The target is an Arc family DNA-binding protein from Acinetobacter, and the sequence below may be one domain of it. The site considered here is mostly strand, and much of it is greasy: Tyr49, Phe50, Trp52, Tyr94 and Phe96 supply aromatic surface, while Val79, Val82, Ile84 and Val85 add smaller hydrophobic patches. Charge is sparse, with Glu60, Arg54 and Arg101 the main examples. A small binder has to cover the greasy surface and still satisfy the polar groups around it.

Target sequence: MSEDAQMKLRLPPELKDQIEERARDNKRTMNGEIVHIIENAITSESAQYFSWQRFSSMSEANCVDQLNQYLRENPEAKVQSVSIVNTGKIFSLYVFIRAKRPKRLL

The binder is a 68-residue minibinder. The model finds no trustworthy placement for the starting design, so the first baseline has no contacts to describe.

Starting binder: QRIRRLSPREALRRMLDAFLAEFGGSRKFSPDERALVRLFERLLEEDGDDEVIDAAVDALFNLYQRAQ

Every structure and outcome here is computed, the outcomes from predicted interface scores; nothing has been measured. Each candidate is compared with the current baseline and replaces it only if it is predicted to bind better.

### Met15Glu/Asn62Gln

Met15 is on the binder's first helix and Asn62 on its third. Thinking about Met15Glu/Asn62Gln for the binder. Worth it?

Prediction: Probably not; binding is predicted to fall, and the baseline stays. There is still no reliable pose. Glu15 puts a charge where a greasy side chain was, which may hurt, but the contacts can't confirm it.

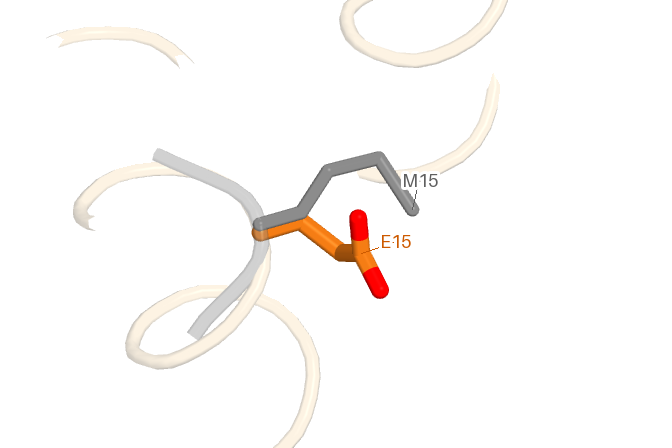
Met15Glu on the binder, with the old side chain in gray and the new one in orange; no target residue, which would be blue, is close enough to be drawn. Only one of the repeated predictions is pictured each time, with dashes for its possible hydrogen bonds; only those that persist from model to model count as bonds in the text.

### Arg5Gly/Phe61Tyr

Arg5 lies in the binder's short strand and Phe61 on its third helix, again with no dependable contacts. Could I trouble you to assess whether Arg5Gly/Phe61Tyr turns this into a better or a worse binder?

Prediction: A worse binder, by the model's estimate, so the baseline stays. The pose remains unresolved. The pair removes a positive charge and adds a hydroxyl, and nothing here separates the two effects.

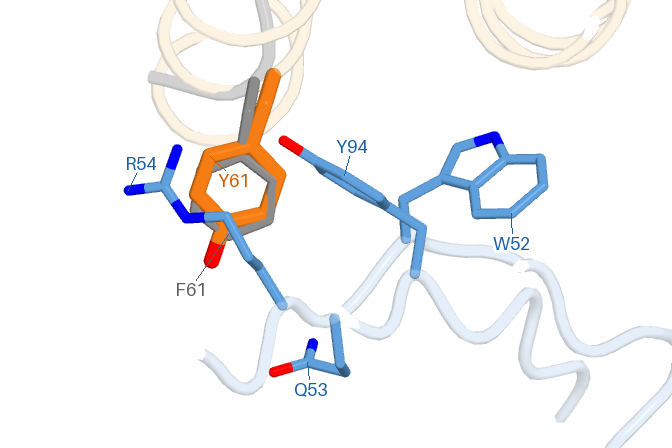
Phe61Tyr on the binder, near target residues Trp52, Gln53, Arg54 and Tyr94.

### Arg4Ser/Gln65Thr

Arg4 is in the strand and Gln65 on the third helix; neither has a contact that can be trusted yet. Arg4Ser/Gln65Thr: keep or toss, binding-wise?

Prediction: Either. Binding is expected to stay about the same, and the baseline is kept. With no confident pose, the contacts offer no explanation.

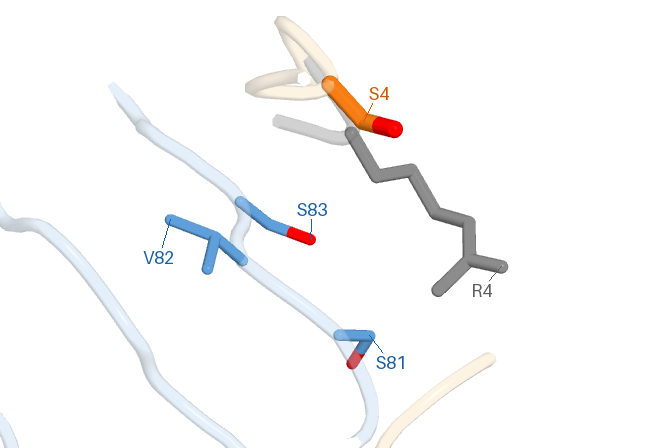
Arg4Ser on the binder, near target residues Ser81, Val82 and Ser83.

### Arg5Ala/Met15Phe/Glu51Gln

This candidate changes the strand, the first helix and the third helix together, still without a reliable view of the old contacts. True or false: Arg5Ala/Met15Phe/Glu51Gln strengthens binding to the target.

Prediction: False; binding is predicted to get weaker, and the baseline stays. The pose is no clearer. Arg5 is lost here, as it was in the Arg5Gly candidate, but each time it had company, so its share is unknown.

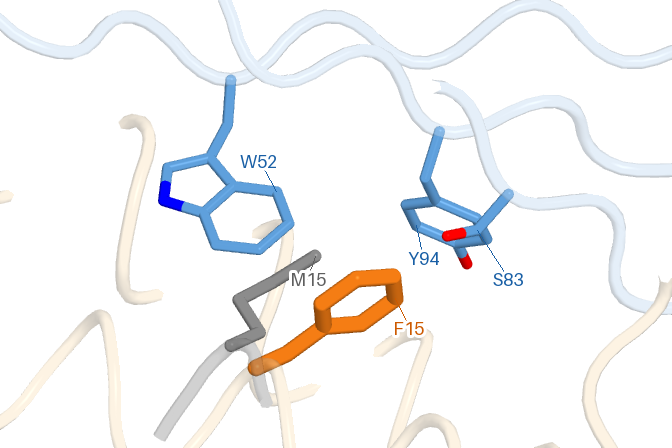
Met15Phe on the binder, near target residues Trp52, Ser83 and Tyr94.

### Phe61Met/Tyr64Phe

Both positions are on the third helix, and their old contacts are unresolved. Thinking about Phe61Met/Tyr64Phe for the binder. Worth it?

Prediction: Probably, yes. A gain in binding is predicted, and both mutations join the baseline. The model now shows Met61 against the target's Trp52, Arg54 and Tyr94, and Phe64 against Phe50, Trp52 and Phe96. Losing the Tyr64 hydroxyl probably suits that aromatic patch, though the pair was tested only together.

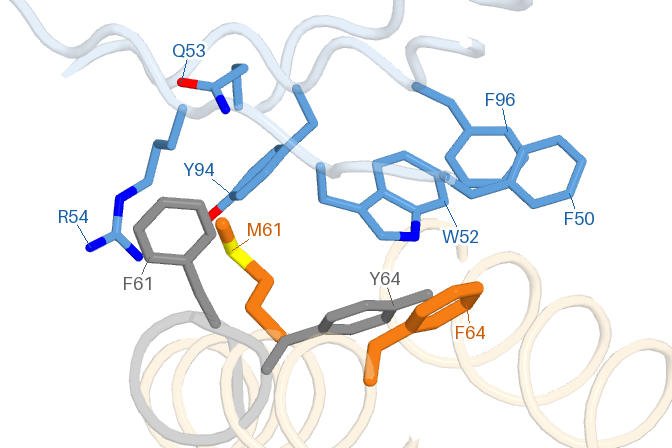
Phe61Met and Tyr64Phe on the binder, near target residues Phe50, Trp52, Gln53, Arg54, Tyr94 and Phe96.

### Arg14His/Glu22Ile

On the first helix, Arg14 has no lasting contact with the target, while Glu22 rests against Phe50. Would Arg14His/Glu22Ile make this a better or a worse binder?

Prediction: A better binder, and by a large predicted margin; both mutations are carried forward. His14 now lies against Trp52 and hydrogen-bonds to Ser81, while Ile22 covers Phe50 and Phe96. Binder Arg4 loses its packing on Ser83. Trading a charged side chain for a greasy one beside two phenylalanines is a likely contributor, but the mutations were not separated.

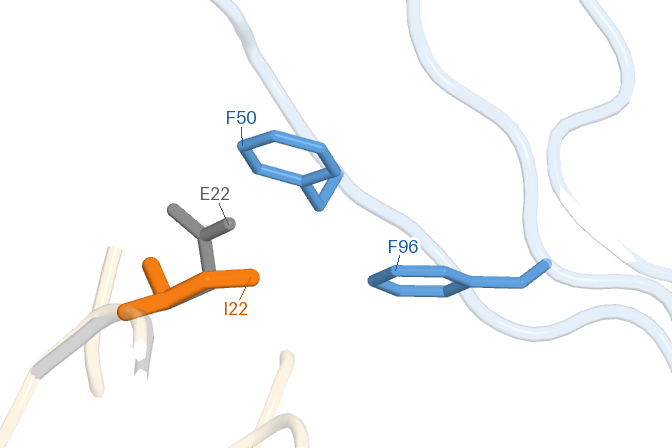
Glu22Ile on the binder, near target residues Phe50 and Phe96.

### Gln1Ile/Ser7Phe

Gln1, at the start of the chain, packs against Val79 and Val82. Ser7, in a loop, only grazes Val85. Gln1Ile/Ser7Phe: keep or toss, binding-wise?

Prediction: Toss; binding is predicted to worsen, and the baseline stays. Ile1 touches the same two valines, and Phe7 makes no more of Val85 than Ser7 did. The contacts don't account for the drop.

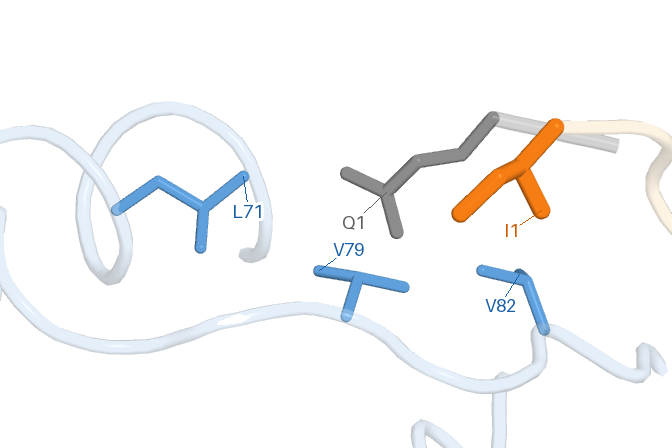
Gln1Ile on the binder, near target residues Leu71, Val79 and Val82.

### Gln1His/Ala11Leu/Gln68Asn

Gln1 still sits on Val79 and Val82, and Ala11, on the first helix, just reaches Val85. Gln68, at the chain's end, packs on Tyr49 and Phe50, and its side chain hydrogen-bonds to the backbone of Phe50. True or false: Gln1His/Ala11Leu/Gln68Asn strengthens binding to the target.

Prediction: True, binding is expected to improve, and all three mutations enter the baseline. Leu11 now packs on Val85 and Tyr94. Asn68 keeps Tyr49 and the side-chain bond to Phe50, and its own backbone bonds to Arg101. His1 keeps only Val79, and binder Met15 loses Tyr94. The larger greasy side chain at 11 may help, but the trio can't be untangled.

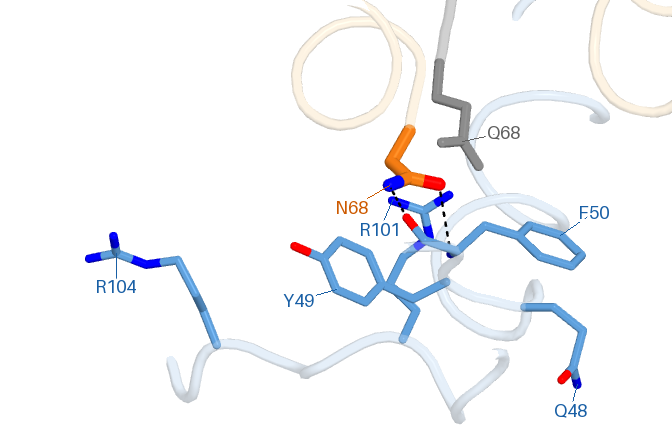
Gln68Asn on the binder, near target residues Gln48, Tyr49, Phe50, Arg101 and Arg104.

### His14Val/Lys28Pro

His14 packs on Trp52 and hydrogen-bonds to Ser81; Lys28, in a loop, has no lasting contact. Thinking about His14Val/Lys28Pro for the binder. Worth it?

Prediction: Not for binding; no real change is expected, and the baseline stays. Val14 only brushes Trp52 and has no bond to Ser81, while Pro28 touches nothing steadily. The histidine's contacts may matter less than they appear to, unless Pro28 offsets their loss.

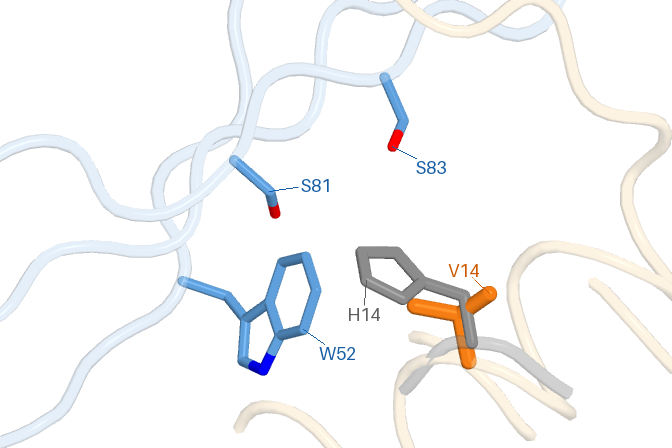
His14Val on the binder, near target residues Trp52, Ser81 and Ser83.

### Arg2Tyr/Met15Ile/Ala18Met

Arg2 skims Val82 from the leading loop. On the first helix, Met15 packs on Trp52 and Ala18 on Phe96. Does Arg2Tyr/Met15Ile/Ala18Met give a better or a worse binder?

Prediction: A worse binder, according to the model; the baseline stays. Tyr2 and Ile15 keep the old contacts, and Met18 even adds Trp52 to Phe96. Extra contact doesn't bring a predicted gain here. Crowding by the bulkier Met18 is possible, but the contacts don't show it.

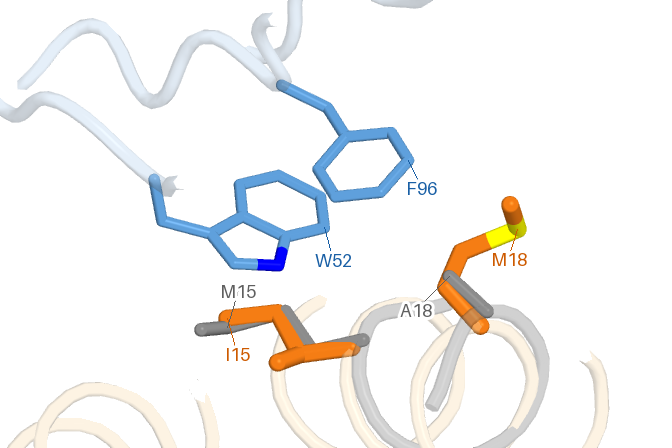
Ala18Met and Met15Ile on the binder, near target residues Trp52 and Phe96.

### Leu6Met/Met61Leu

Leu6, in the strand, packs on Ser83 and pairs backbone to backbone with Ile84. Met61 covers Trp52, Arg54 and Tyr94. Leu6Met/Met61Leu: keep or toss, binding-wise?

Prediction: Toss; binding is predicted to worsen, and the baseline stays. Met6 preserves its contacts, but Leu61 holds only Trp52. Leucine is shorter than methionine, which probably explains the lost reach to Arg54 and Tyr94.

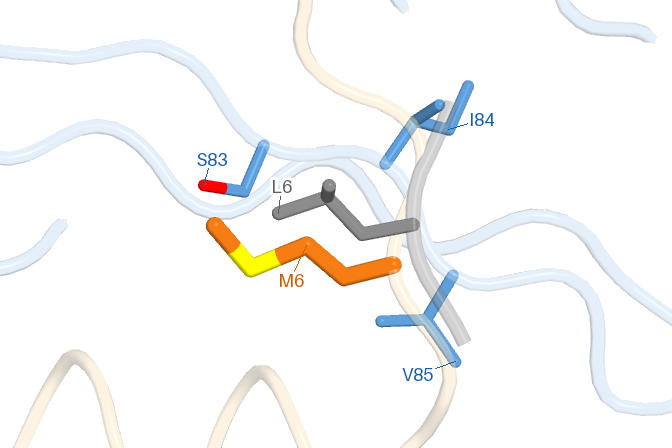
Leu6Met on the binder, near target residues Ser83, Ile84 and Val85.

### Met61Ala/Asn68Arg

Met61 spans Trp52, Arg54 and Tyr94. Asn68 packs on Tyr49, with its side chain bonded to the Phe50 backbone and its backbone bonded to Arg101. True or false: Met61Ala/Asn68Arg strengthens binding to the target.

Prediction: False; binding is predicted to get much weaker, and the baseline stays. Ala61 scarcely meets Trp52, and Arg68 keeps Tyr49 but neither hydrogen bond. Alanine is probably too small to cover this surface, though the two losses can't be weighed separately.

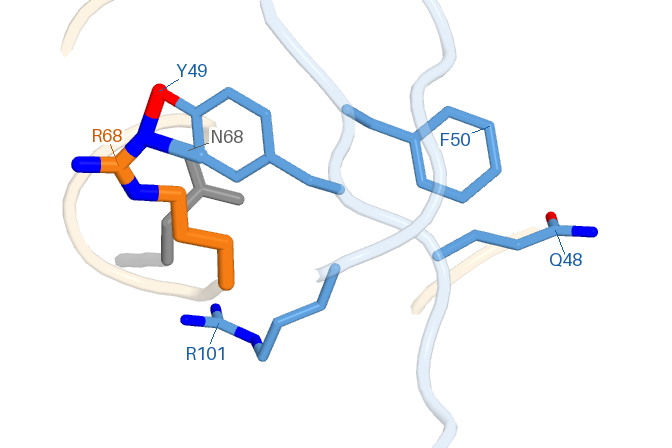
Asn68Arg on the binder, near target residues Gln48, Tyr49, Phe50 and Arg101.

### Arg2Pro/Arg4Ile

Arg2 lightly touches Val82. Arg4 makes backbone-to-backbone hydrogen bonds with Val82 and Ile84. Thinking about Arg2Pro/Arg4Ile for the binder. Worth it?

Prediction: Not for binding; no real change is expected, and the baseline stays. Pro2 and Ile4 keep the same contacts, and neighboring binder Ile3 gains Leu93. Position 4 bonds through its backbone, which likely makes its side chain less important.

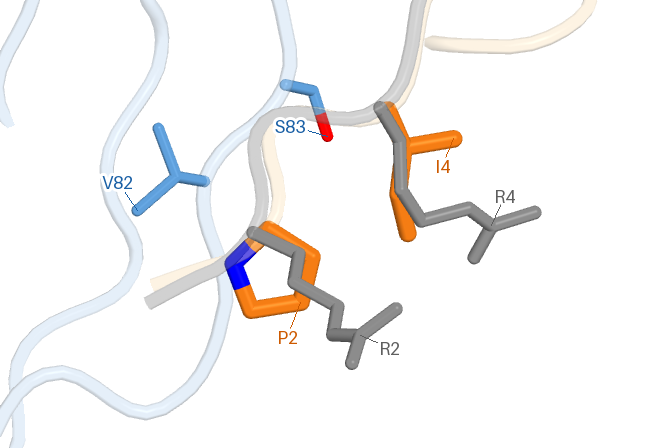
Arg4Ile and Arg2Pro on the binder, near target residues Val82 and Ser83.

### Ile3Met/Lys28Met

Ile3 packs on Val82 and Ile84; Lys28 has no steady partner. Is the binder better or worse for Ile3Met/Lys28Met?

Prediction: Neither; it is expected to stay comparable, and the baseline is unchanged. Met3 keeps both contacts and adds Leu93, while Met28 still finds no steady partner. One greasy side chain probably serves about as well as another at position 3.

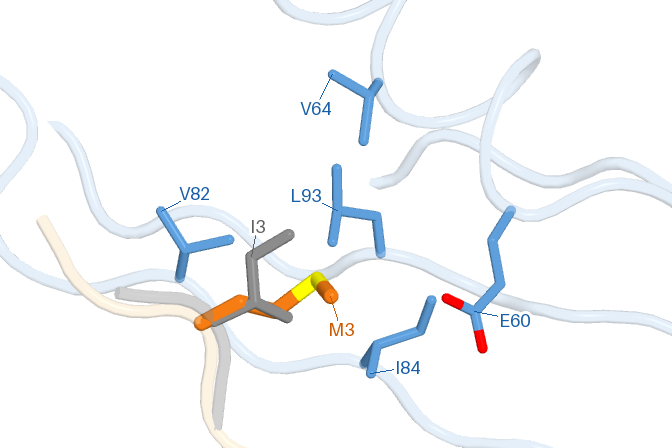
Ile3Met on the binder, near target residues Glu60, Val64, Val82, Ile84 and Leu93.

### Phe64Ile/Asn68Thr

Phe64 lies against Phe50, Trp52 and Phe96, and Asn68 has its packing on Tyr49 and its two hydrogen bonds. Phe64Ile/Asn68Thr: keep or toss, binding-wise?

Prediction: Toss; binding is predicted to worsen, and the baseline stays. Ile64 touches only Trp52. Thr68 packs on Tyr49 and Phe50 and keeps the side-chain bond to the Phe50 backbone, but loses the bond to Arg101. Binder Ile3 gains Leu93. Isoleucine lacks the broad aromatic ring, a plausible part of the loss.

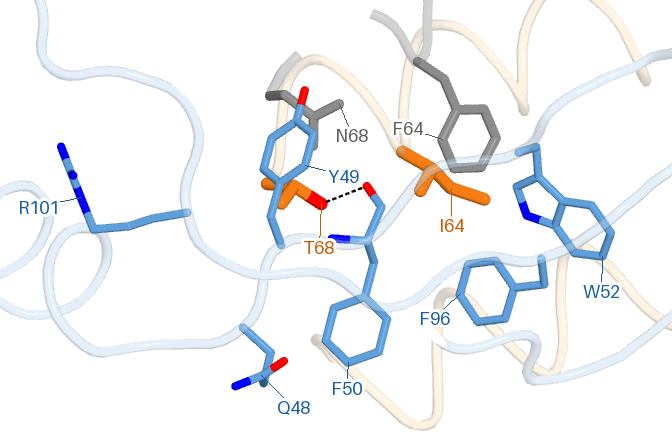
Asn68Thr and Phe64Ile on the binder, near target residues Gln48, Tyr49, Phe50, Trp52, Phe96 and Arg101.

### Lys28Met/Phe64Glu

Lys28 is still without a steady contact, and Phe64 covers Phe50, Trp52 and Phe96. True or false: Lys28Met/Phe64Glu strengthens binding to the target.

Prediction: False; binding is predicted to get weaker, and the baseline stays. Met28 now packs on the target's Gln18. Glu64 stays on Trp52 and hydrogen-bonds to its backbone, but loses both phenylalanines. That bond probably doesn't repay the cost of putting a charge in an aromatic patch.

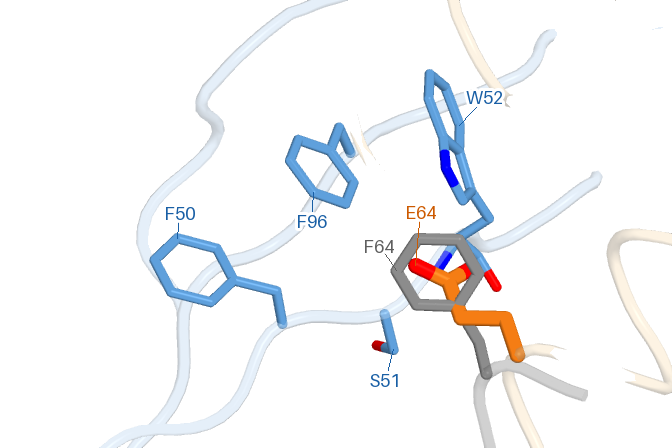
Phe64Glu on the binder, near target residues Phe50, Ser51, Trp52 and Phe96.

### Leu6Phe/Leu11Glu/Lys28Ile

Leu6 packs on Ser83 and pairs with the Ile84 backbone, Leu11 covers Val85 and Tyr94, and Lys28 is unengaged. Thinking about Leu6Phe/Leu11Glu/Lys28Ile for the binder. Worth it?

Prediction: Probably not; binding is predicted to fall, and the baseline stays. Phe6 keeps its contacts, Glu11 keeps its own and adds a hydrogen bond to Ser83, and Ile28 packs on the target's Arg22. Binder Ile3 and Met15 also gain Leu93 and Tyr94. More contacts, yet a weaker prediction: a charge at greasy position 11 may be the cost, though three changes came together.

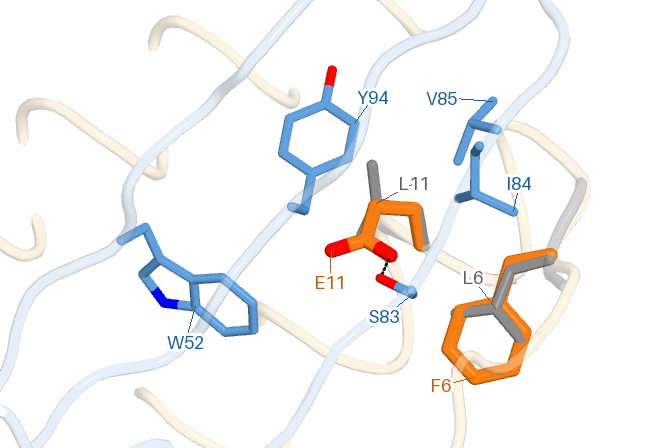
Leu11Glu and Leu6Phe on the binder, near target residues Trp52, Ser83, Ile84, Val85 and Tyr94.

### What this target wants from a binder

The best design overall is the baseline set by Gln1His/Ala11Leu/Gln68Asn, which also carries Phe61Met/Tyr64Phe and Arg14His/Glu22Ile. It is predicted to bind far better than the start, through a confidently modelled interface.

Final binder: HRIRRLSPRELLRHMLDAFLAIFGGSRKFSPDERALVRLFERLLEEDGDDEVIDAAVDALMNLFQRAN

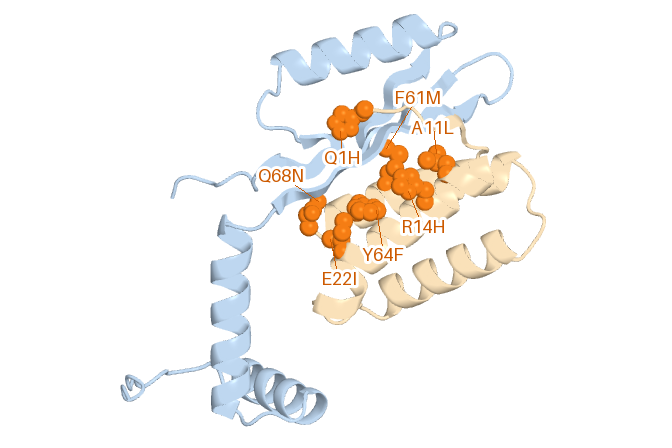
The whole final complex, with the target in pale blue, the binder in pale orange, and the side chains that differ from the start as orange spheres.

The predictions favor a greasy face on the binder's first and third helices. Position 64 wants an aromatic ring without a hydroxyl, set against Phe50, Trp52 and Phe96; isoleucine and glutamate both appear in weaker candidates. Position 61 wants a long, flexible, greasy side chain such as methionine, since leucine and alanine lose contacts. Isoleucine at 22 and leucine at 11 suit their hydrophobic neighbors, while Ala18 is best left small. All of this comes from combined mutations, so each lesson is a leaning.

At the edges, the binder's strand pairs with Val82 and Ile84 through its backbone, and the side chain at position 4 seems free to vary. Position 3 accepts isoleucine or methionine. Asn68 is favored for its bonds to Phe50 and Arg101. Arg5 and Asp58 form modelled salt bridges with Glu60 and Arg54, and are sensible to keep, although the mutations at Arg5 were never tested alone and Asp58 was never changed.

What to avoid is charge facing the aromatic patch, or a side chain too short to cover it. Nor should contacts simply be counted: several candidates gained some and were still predicted to bind less well.